# Mutating a minibinder against bacterial thioredoxin

The target is a bacterial thioredoxin, a small protein that reduces disulfide bonds. The site consists largely of loops, flanked by helix and strand residues.

Target sequence: MSVHETSDATFEQDTATGVALIDFWATWCGPCRMQSPVVEALDQEMGEQVGFHKLDVDANPNVAEQFQIMSIPTLMITKDGQVVDQLIGYHSKEQVAQLLKQYL

Starting 90-residue minibinder: GNGLTKEELIEKLDRMKEIAFKKNVFKSEESREAFYKIFSIFRKIFKKGKFDYTEEEVLKLFKERGIDTSDAMYAIKRILRLQDKQKANN

Predicted starting complex, target first:
Amino acid sequence: MSVHETSDATFEQDTATGVALIDFWATWCGPCRMQSPVVEALDQEMGEQVGFHKLDVDANPNVAEQFQIMSIPTLMITKDGQVVDQLIGYHSKEQVAQLLKQYL
Amino acid sequence: GNGLTKEELIEKLDRMKEIAFKKNVFKSEESREAFYKIFSIFRKIFKKGKFDYTEEEVLKLFKERGIDTSDAMYAIKRILRLQDKQKANN
């Protein structure tokens, strides 16, 4: 199974309820390639509790602009459609898991 | 429905800089300095009324000035999208 893609068109629906994590990435972003496996592992472990999504900022510029994303990778955490946290740069699986549990 | 004026473009650029430094989006001191220089150069370009740089041209300019853009690529692309909105203004 893999992390679900979200987009400018579906983002609001995808994050409307519950806890979600959004991985903002692009194909040209080297460090994003290190972050992606971490998010995939978290989806395997916590995917029933947290909605894990990825958003390609080249294909979907509007959500990234709306939430003032200024660098990638960035992990954004929402609860019931409201942003509760943003993690700038690479974060380990343990760091992200510990933080996500605080919002459950 | 018009695009951005020169003044609106510079205001949005200044706001982007303010957000980046307030959020401290930098991985290192070198990255922070690179972001500062990048915003400063774009600001000078836009103040001179130059709104037609391509990504290739700005990366060449930054390389010639010894600026490492690797951590700032997303910011550069965002700024170029703002430039495009000014260009669309007739």

All structures and binding effects described here are computed predictions, with no measurement behind them.

Initially, the binder's helix 1 lays M16 and I19 against target M70, while K23 makes hydrogen bonds nearby and V25, in the following loop, meets target I88. Binder helix 4 supplies M73, Y74, K77, R78 and R81. Each variant mutates the template, meaning the best binder so far, and replaces it only if predicted to bind more tightly.

## 1. A20G, R78K, K85L

With A20G, R78K and K85L, the binder is predicted to bind much more weakly. In the template, R78 lies against target E65 and M70 and hydrogen-bonds to the target I69 backbone, while A20 and K85 make only marginal contact. The variant cannot be placed reliably, and no single mutation can be blamed.

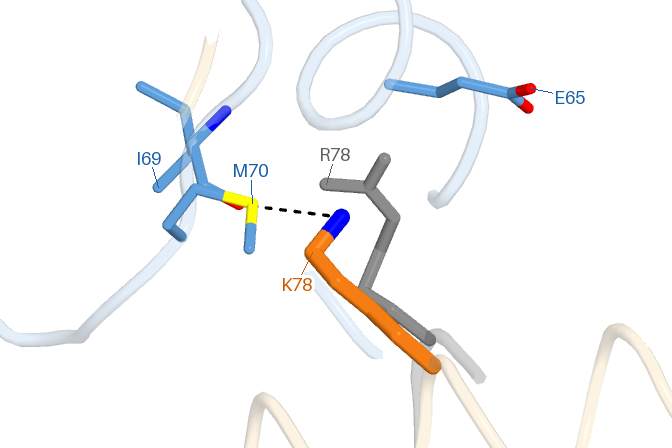
R78K beside target E65, I69 and M70, with the old side chain gray, the new one orange and target residues blue. Dashes in these pictures mark polar contacts in a single prediction; a bond that most other predictions lack is treated as absent in the text.

## 2. A20Y, V25T, Y74I

Combining A20Y, V25T and Y74I weakens predicted binding sharply, leaving no dependable pose. Binder Y74 spans target W28, V57, I69, M70 and S71, a surface isoleucine probably cannot cover. Added bulk at position 20, or a hydroxyl facing target I88, could also contribute.

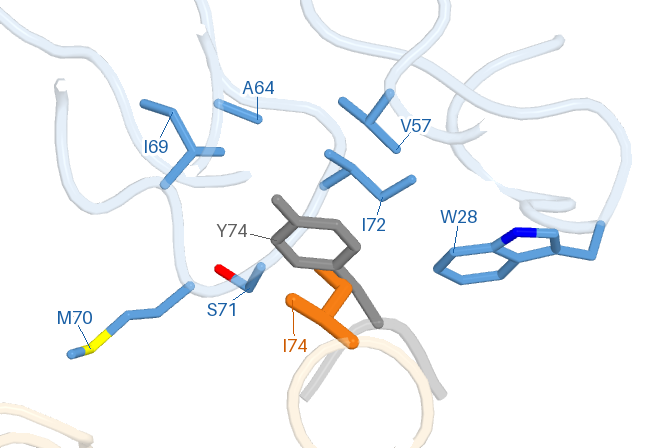
Y74I among target W28, V57 and I69 through I72.

## 3. V25I

V25I is predicted to bind about as tightly as the template, so valine stays. The larger side chain keeps target I88 and also reaches target M70, but the extra contact brings no evident benefit.

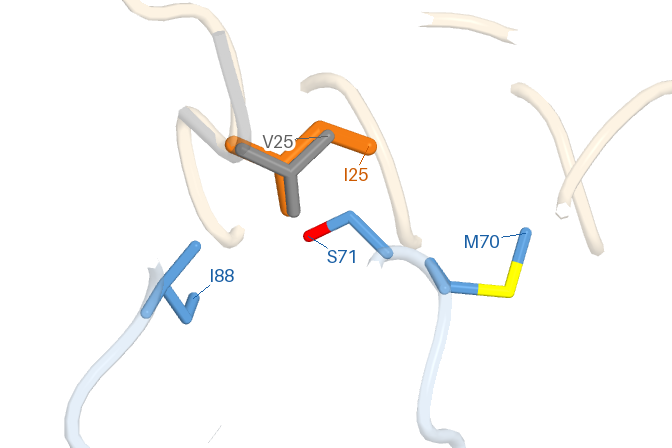
V25I with target M70, S71 and I88.

## 4. K23V, K27Q, K77M

The K23V, K27Q and K77M variant is expected to bind far more weakly, and its placement is uncertain. Valine cannot reproduce the hydrogen bonds from K23 to target Q86 and the target Q68 backbone. That is one plausible cause, though K77, which rests on target W28, changes too. K27 has no stable contact to lose.

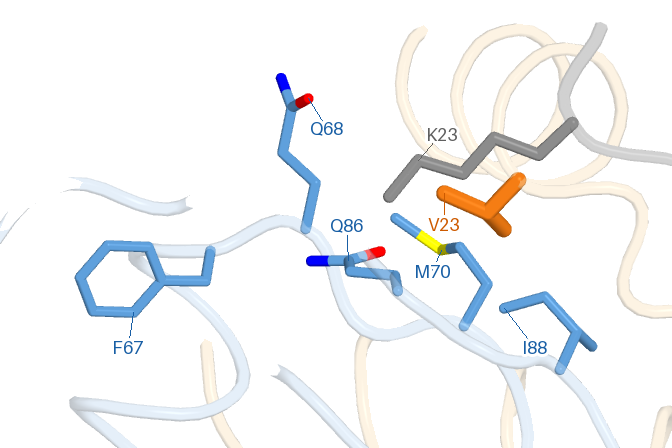
K23V, overlaid on the template's pose, near target Q68, M70 and Q86.

## 5. M73L, K77R, R78L

Together, M73L, K77R and R78L lower the predicted affinity. The first two alter side chains lying on target W28, and leucine cannot donate R78's hydrogen bond to the target I69 backbone. No trustworthy pose emerges to show what matters most.

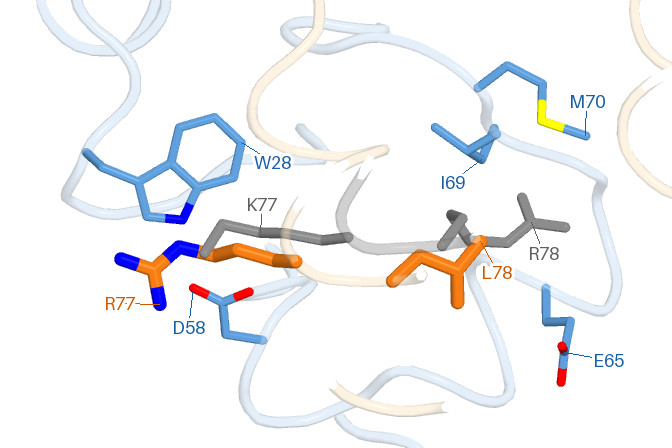
R78L and K77R with target W28, E65, I69 and M70.

## 6. R81M

R81M alone is predicted to bind more weakly, with no clear binding geometry. The arginine sits against target P61 and forms a salt bridge with target E65. Methionine is long but neutral, so losing the charge pair is a reasonable explanation.

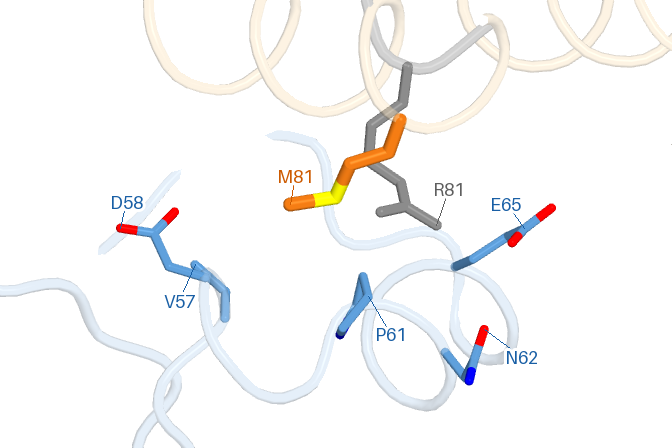
R81M near target P61, N62 and E65.

## 7. K77P

K77P causes a large drop in computed affinity and leaves the pose unresolved. The lysine lies on target W28. Proline lacks a backbone NH and probably distorts helix 4, which would disturb neighboring contacts too.

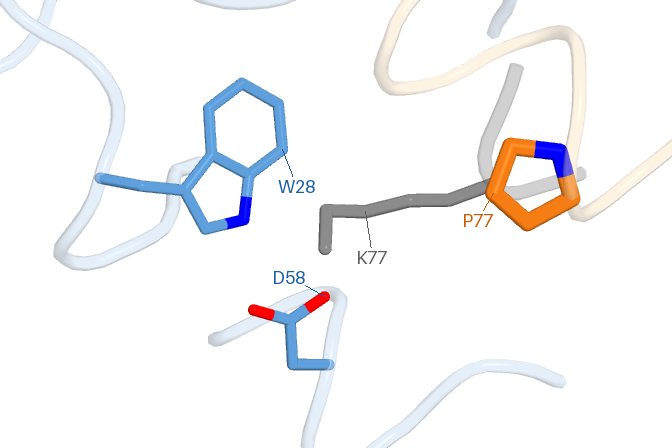
K77P beside target W28 and D58.

## 8. K23R, M73I, K85D

A binder carrying K23R, M73I and K85D is modelled as binding more weakly. Arginine may fit K23's hydrogen bonds poorly, isoleucine may sit differently on target W28, and aspartate could repel target E65. Without a reliable complex, these remain guesses.

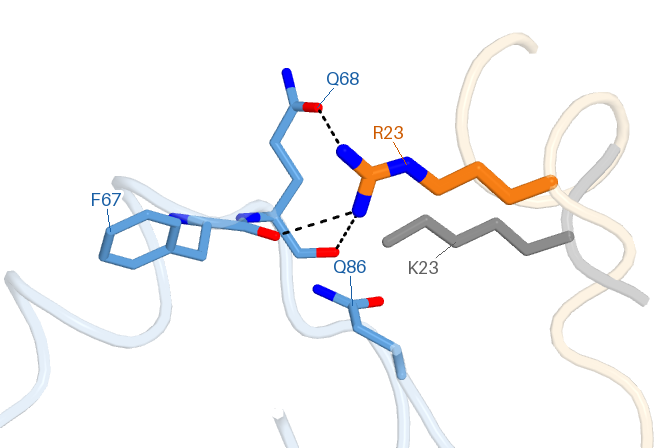
K23R with target F67, Q68 and Q86.

## 9. F35Y, Y74I, R81L

For F35Y, Y74I and R81L, predicted binding is much weaker, and no convincing pose appears. F35 only grazes target M70, so losing Y74's broad packing and R81's salt bridge to target E65 seems the likelier cause.

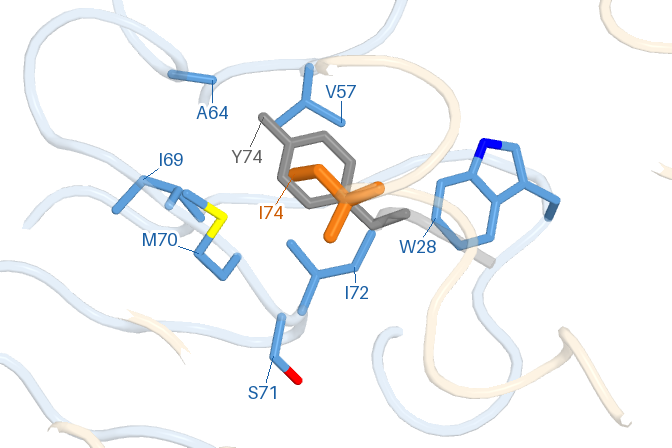
Y74I shown with target W28, V57, I69, M70 and S71.

## 10. A75I

A75I is predicted to bind more tightly and becomes the template. Alanine hardly reaches target M70, whereas isoleucine packs against it, apparently filling spare room beside the hydrophobic methionine. Binder Y74 also gains a hydrogen bond to the target I69 backbone.

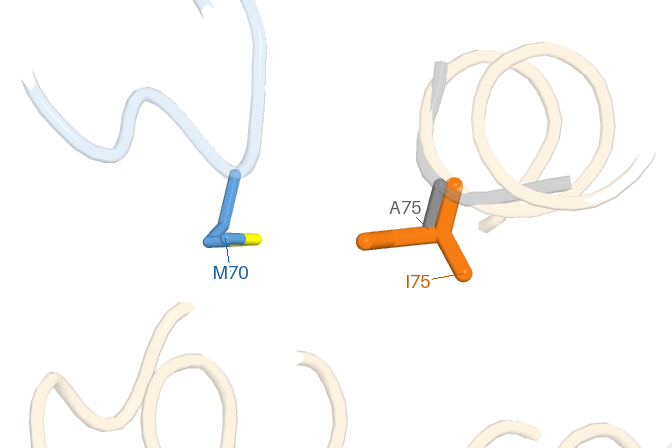
A75I next to target M70.

## 11. M16F

M16F is expected to bind more weakly. In this template M16 only brushes target M70, as does the phenylalanine, so the contacts do not explain the loss.

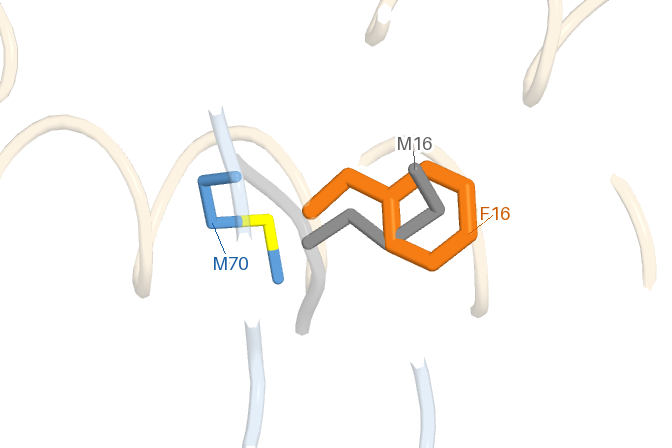
M16F next to target M70.

## 12. T5S, F35Y, Q86Y

T5S, F35Y and Q86Y tighten predicted binding, and all three carry forward. In helix 2, F35 has no persistent contact in this template, while Y35 lightly touches target M70 and S71. Binder positions 5 and 86 make no lasting contact before or after. The tyrosine at 35 may help, but its effect is not isolated.

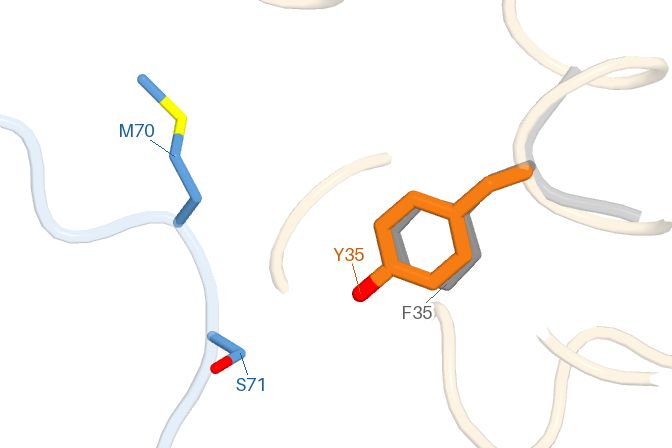
F35Y near target M70 and S71.

## 13. K50E, I75A, R81Y

With K50E, I75A and R81Y, the variant is predicted to bind far more weakly. Returning to alanine gives up the packing on target M70 gained in variant 10. Y81 keeps target P61 but loses the hydrogen bond that R81 now makes to target N62. Both losses may count, while position 50 stays off the interface.

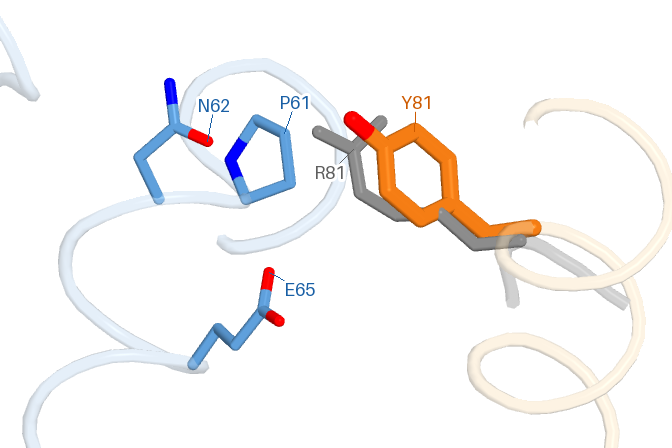
R81Y with target P61, N62 and E65.

## 14. K77M

On its own, K77M reduces the computed affinity. Lysine packs against target W28, but methionine only skims it. A positive charge can interact favorably with a tryptophan ring, which may be why lysine suits this spot.

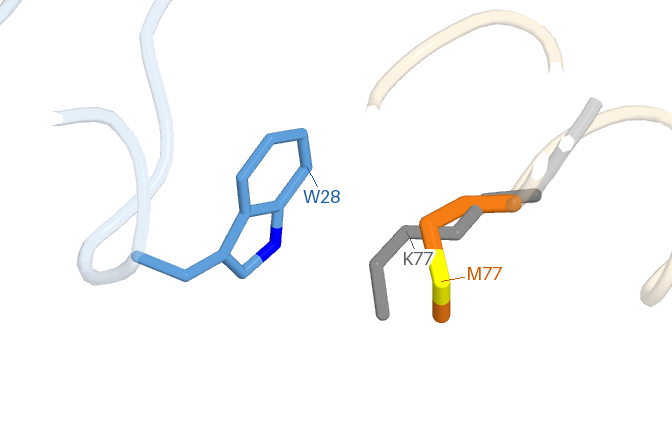
K77M beside target W28.

## 15. E11K, E64K, R78A

The E11K, E64K and R78A variant is predicted to bind more tightly and takes over as template. Alanine gives up R78's contacts with target E65 and I69, and neither new lysine engages the target. Elsewhere, V25 gains packing on target M70 and Y35 hydrogen-bonds to that residue's backbone, while Y74 loses target W28. The interface may be settling differently, although the shift in surface charge could also matter.

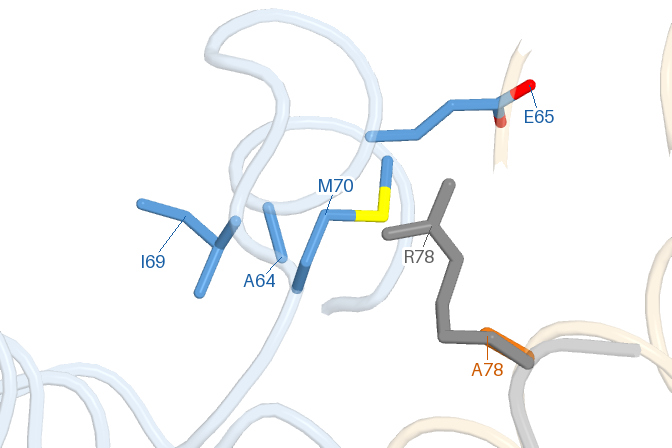
R78A with target A64, E65, I69 and M70.

## 16. A20S, K27T, S31A

Adding A20S, K27T and S31A strengthens modelled binding, giving a new template. Position 20 loosens its contact with target M70, position 27 loses a faint touch on target P31 and I72, and position 31 remains uninvolved. The gain may be indirect: V25 forms a backbone hydrogen bond to target S71, and Y74 regains target W28.

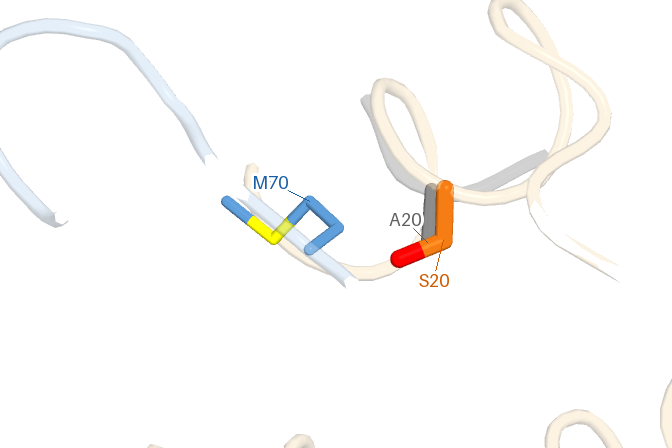
A20S beside target M70.

## 17. I19A, V25I, Y35F

I19A, V25I and Y35F give much weaker predicted binding. A19 keeps target M70 but loses target Q68, I25 keeps its packing but loses the backbone hydrogen bond to target S71, and F35 lacks the hydroxyl that bonds to the target M70 backbone. A new salt bridge from binder K12 to target E65 apparently cannot compensate.

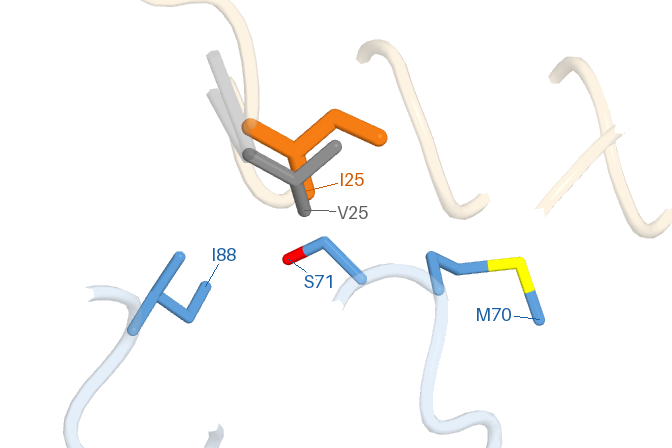
V25I alongside target M70, S71 and I88.

## 18. K23M

K23M is predicted to bind far more weakly, with no reliable placement. Methionine approaches lysine's length but lacks the charged amino group that bonds to target Q68 and Q86. This suggests that the polar tip is what counts.

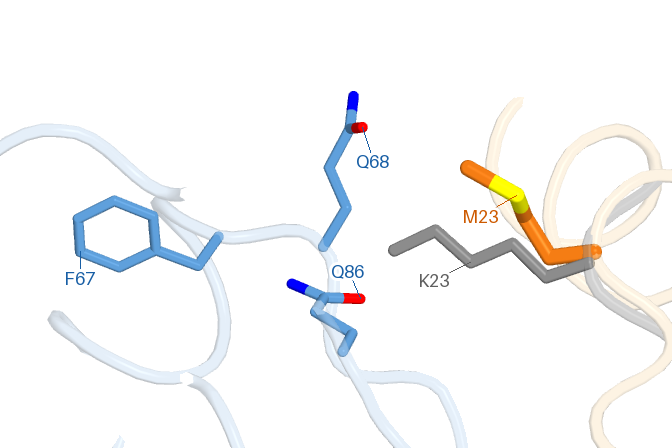
K23M, overlaid on the template's pose, with target F67, Q68 and Q86.

## 19. V25S

Expected affinity falls steeply with V25S. Serine loses valine's packing on target M70, S71 and I88, along with the backbone hydrogen bond, and Y74 slips off target W28. A hydrophobic side chain here probably anchors the loop and helps orient the binder.

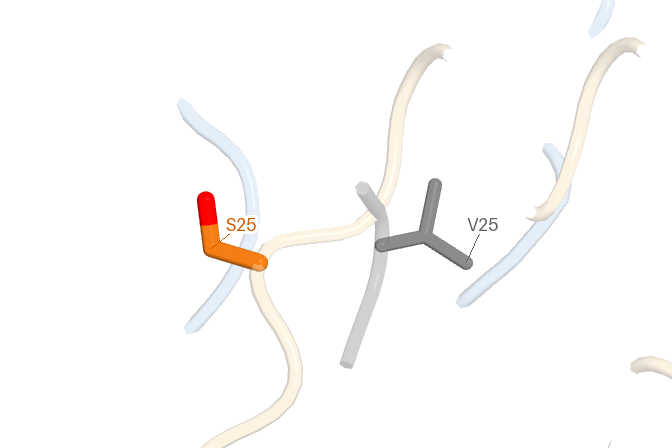
V25S with the template overlaid on the variant's pose, where no target residue is near enough to draw.

## The resulting design and its interface

The best design is variant 16, predicted to bind far more tightly than the start, with a confidently modelled interface. It carries T5S, E11K, A20S, K27T, S31A, F35Y, E64K, A75I, R78A and Q86Y.

Final sequence: GNGLSKEELIKKLDRMKEISFKKNVFTSEEAREAYYKIFSIFRKIFKKGKFDYTEEEVLKLFKKRGIDTSDAMYIIKAILRLQDKYKANN

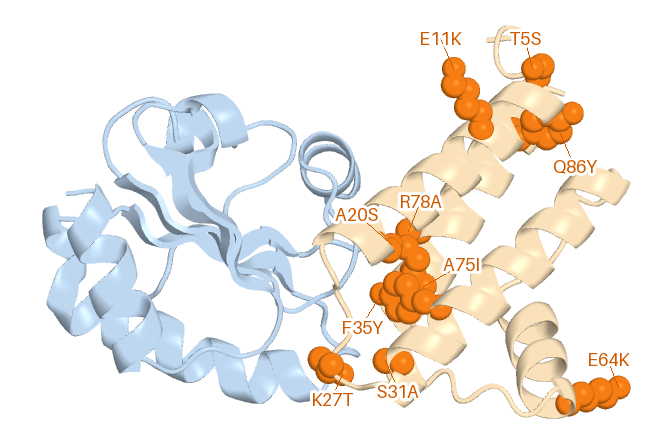
The final complex, with the target pale blue, the binder pale orange and side chains that differ from the start as orange spheres.

The predictions favor a hydrophobic enclosure around target M70, built from binder M16, I19, V25, Y74 and I75. Single mutations support isoleucine over alanine at 75, valine or isoleucine over serine at 25, and methionine over phenylalanine at 16.

They also favor hydrogen bonds along that target loop: K23 to target Q68 (and to target Q86 in the nearby strand), Y74 to target I69, Y35 to target M70, and V25 to target S71. Lysine at 23 is directly supported, whereas the evidence for both tyrosines comes from combined mutations.

At the edges, the models prefer M73 and K77 against target W28 and R81 against target P61, with K85 pairing with target E65. Position 78 can be small, at least alongside the other retained mutations. The predictions argue against proline at 77, a small polar residue at 25, and hydrophobic replacements for the charged side chains at 23, 77 and 81.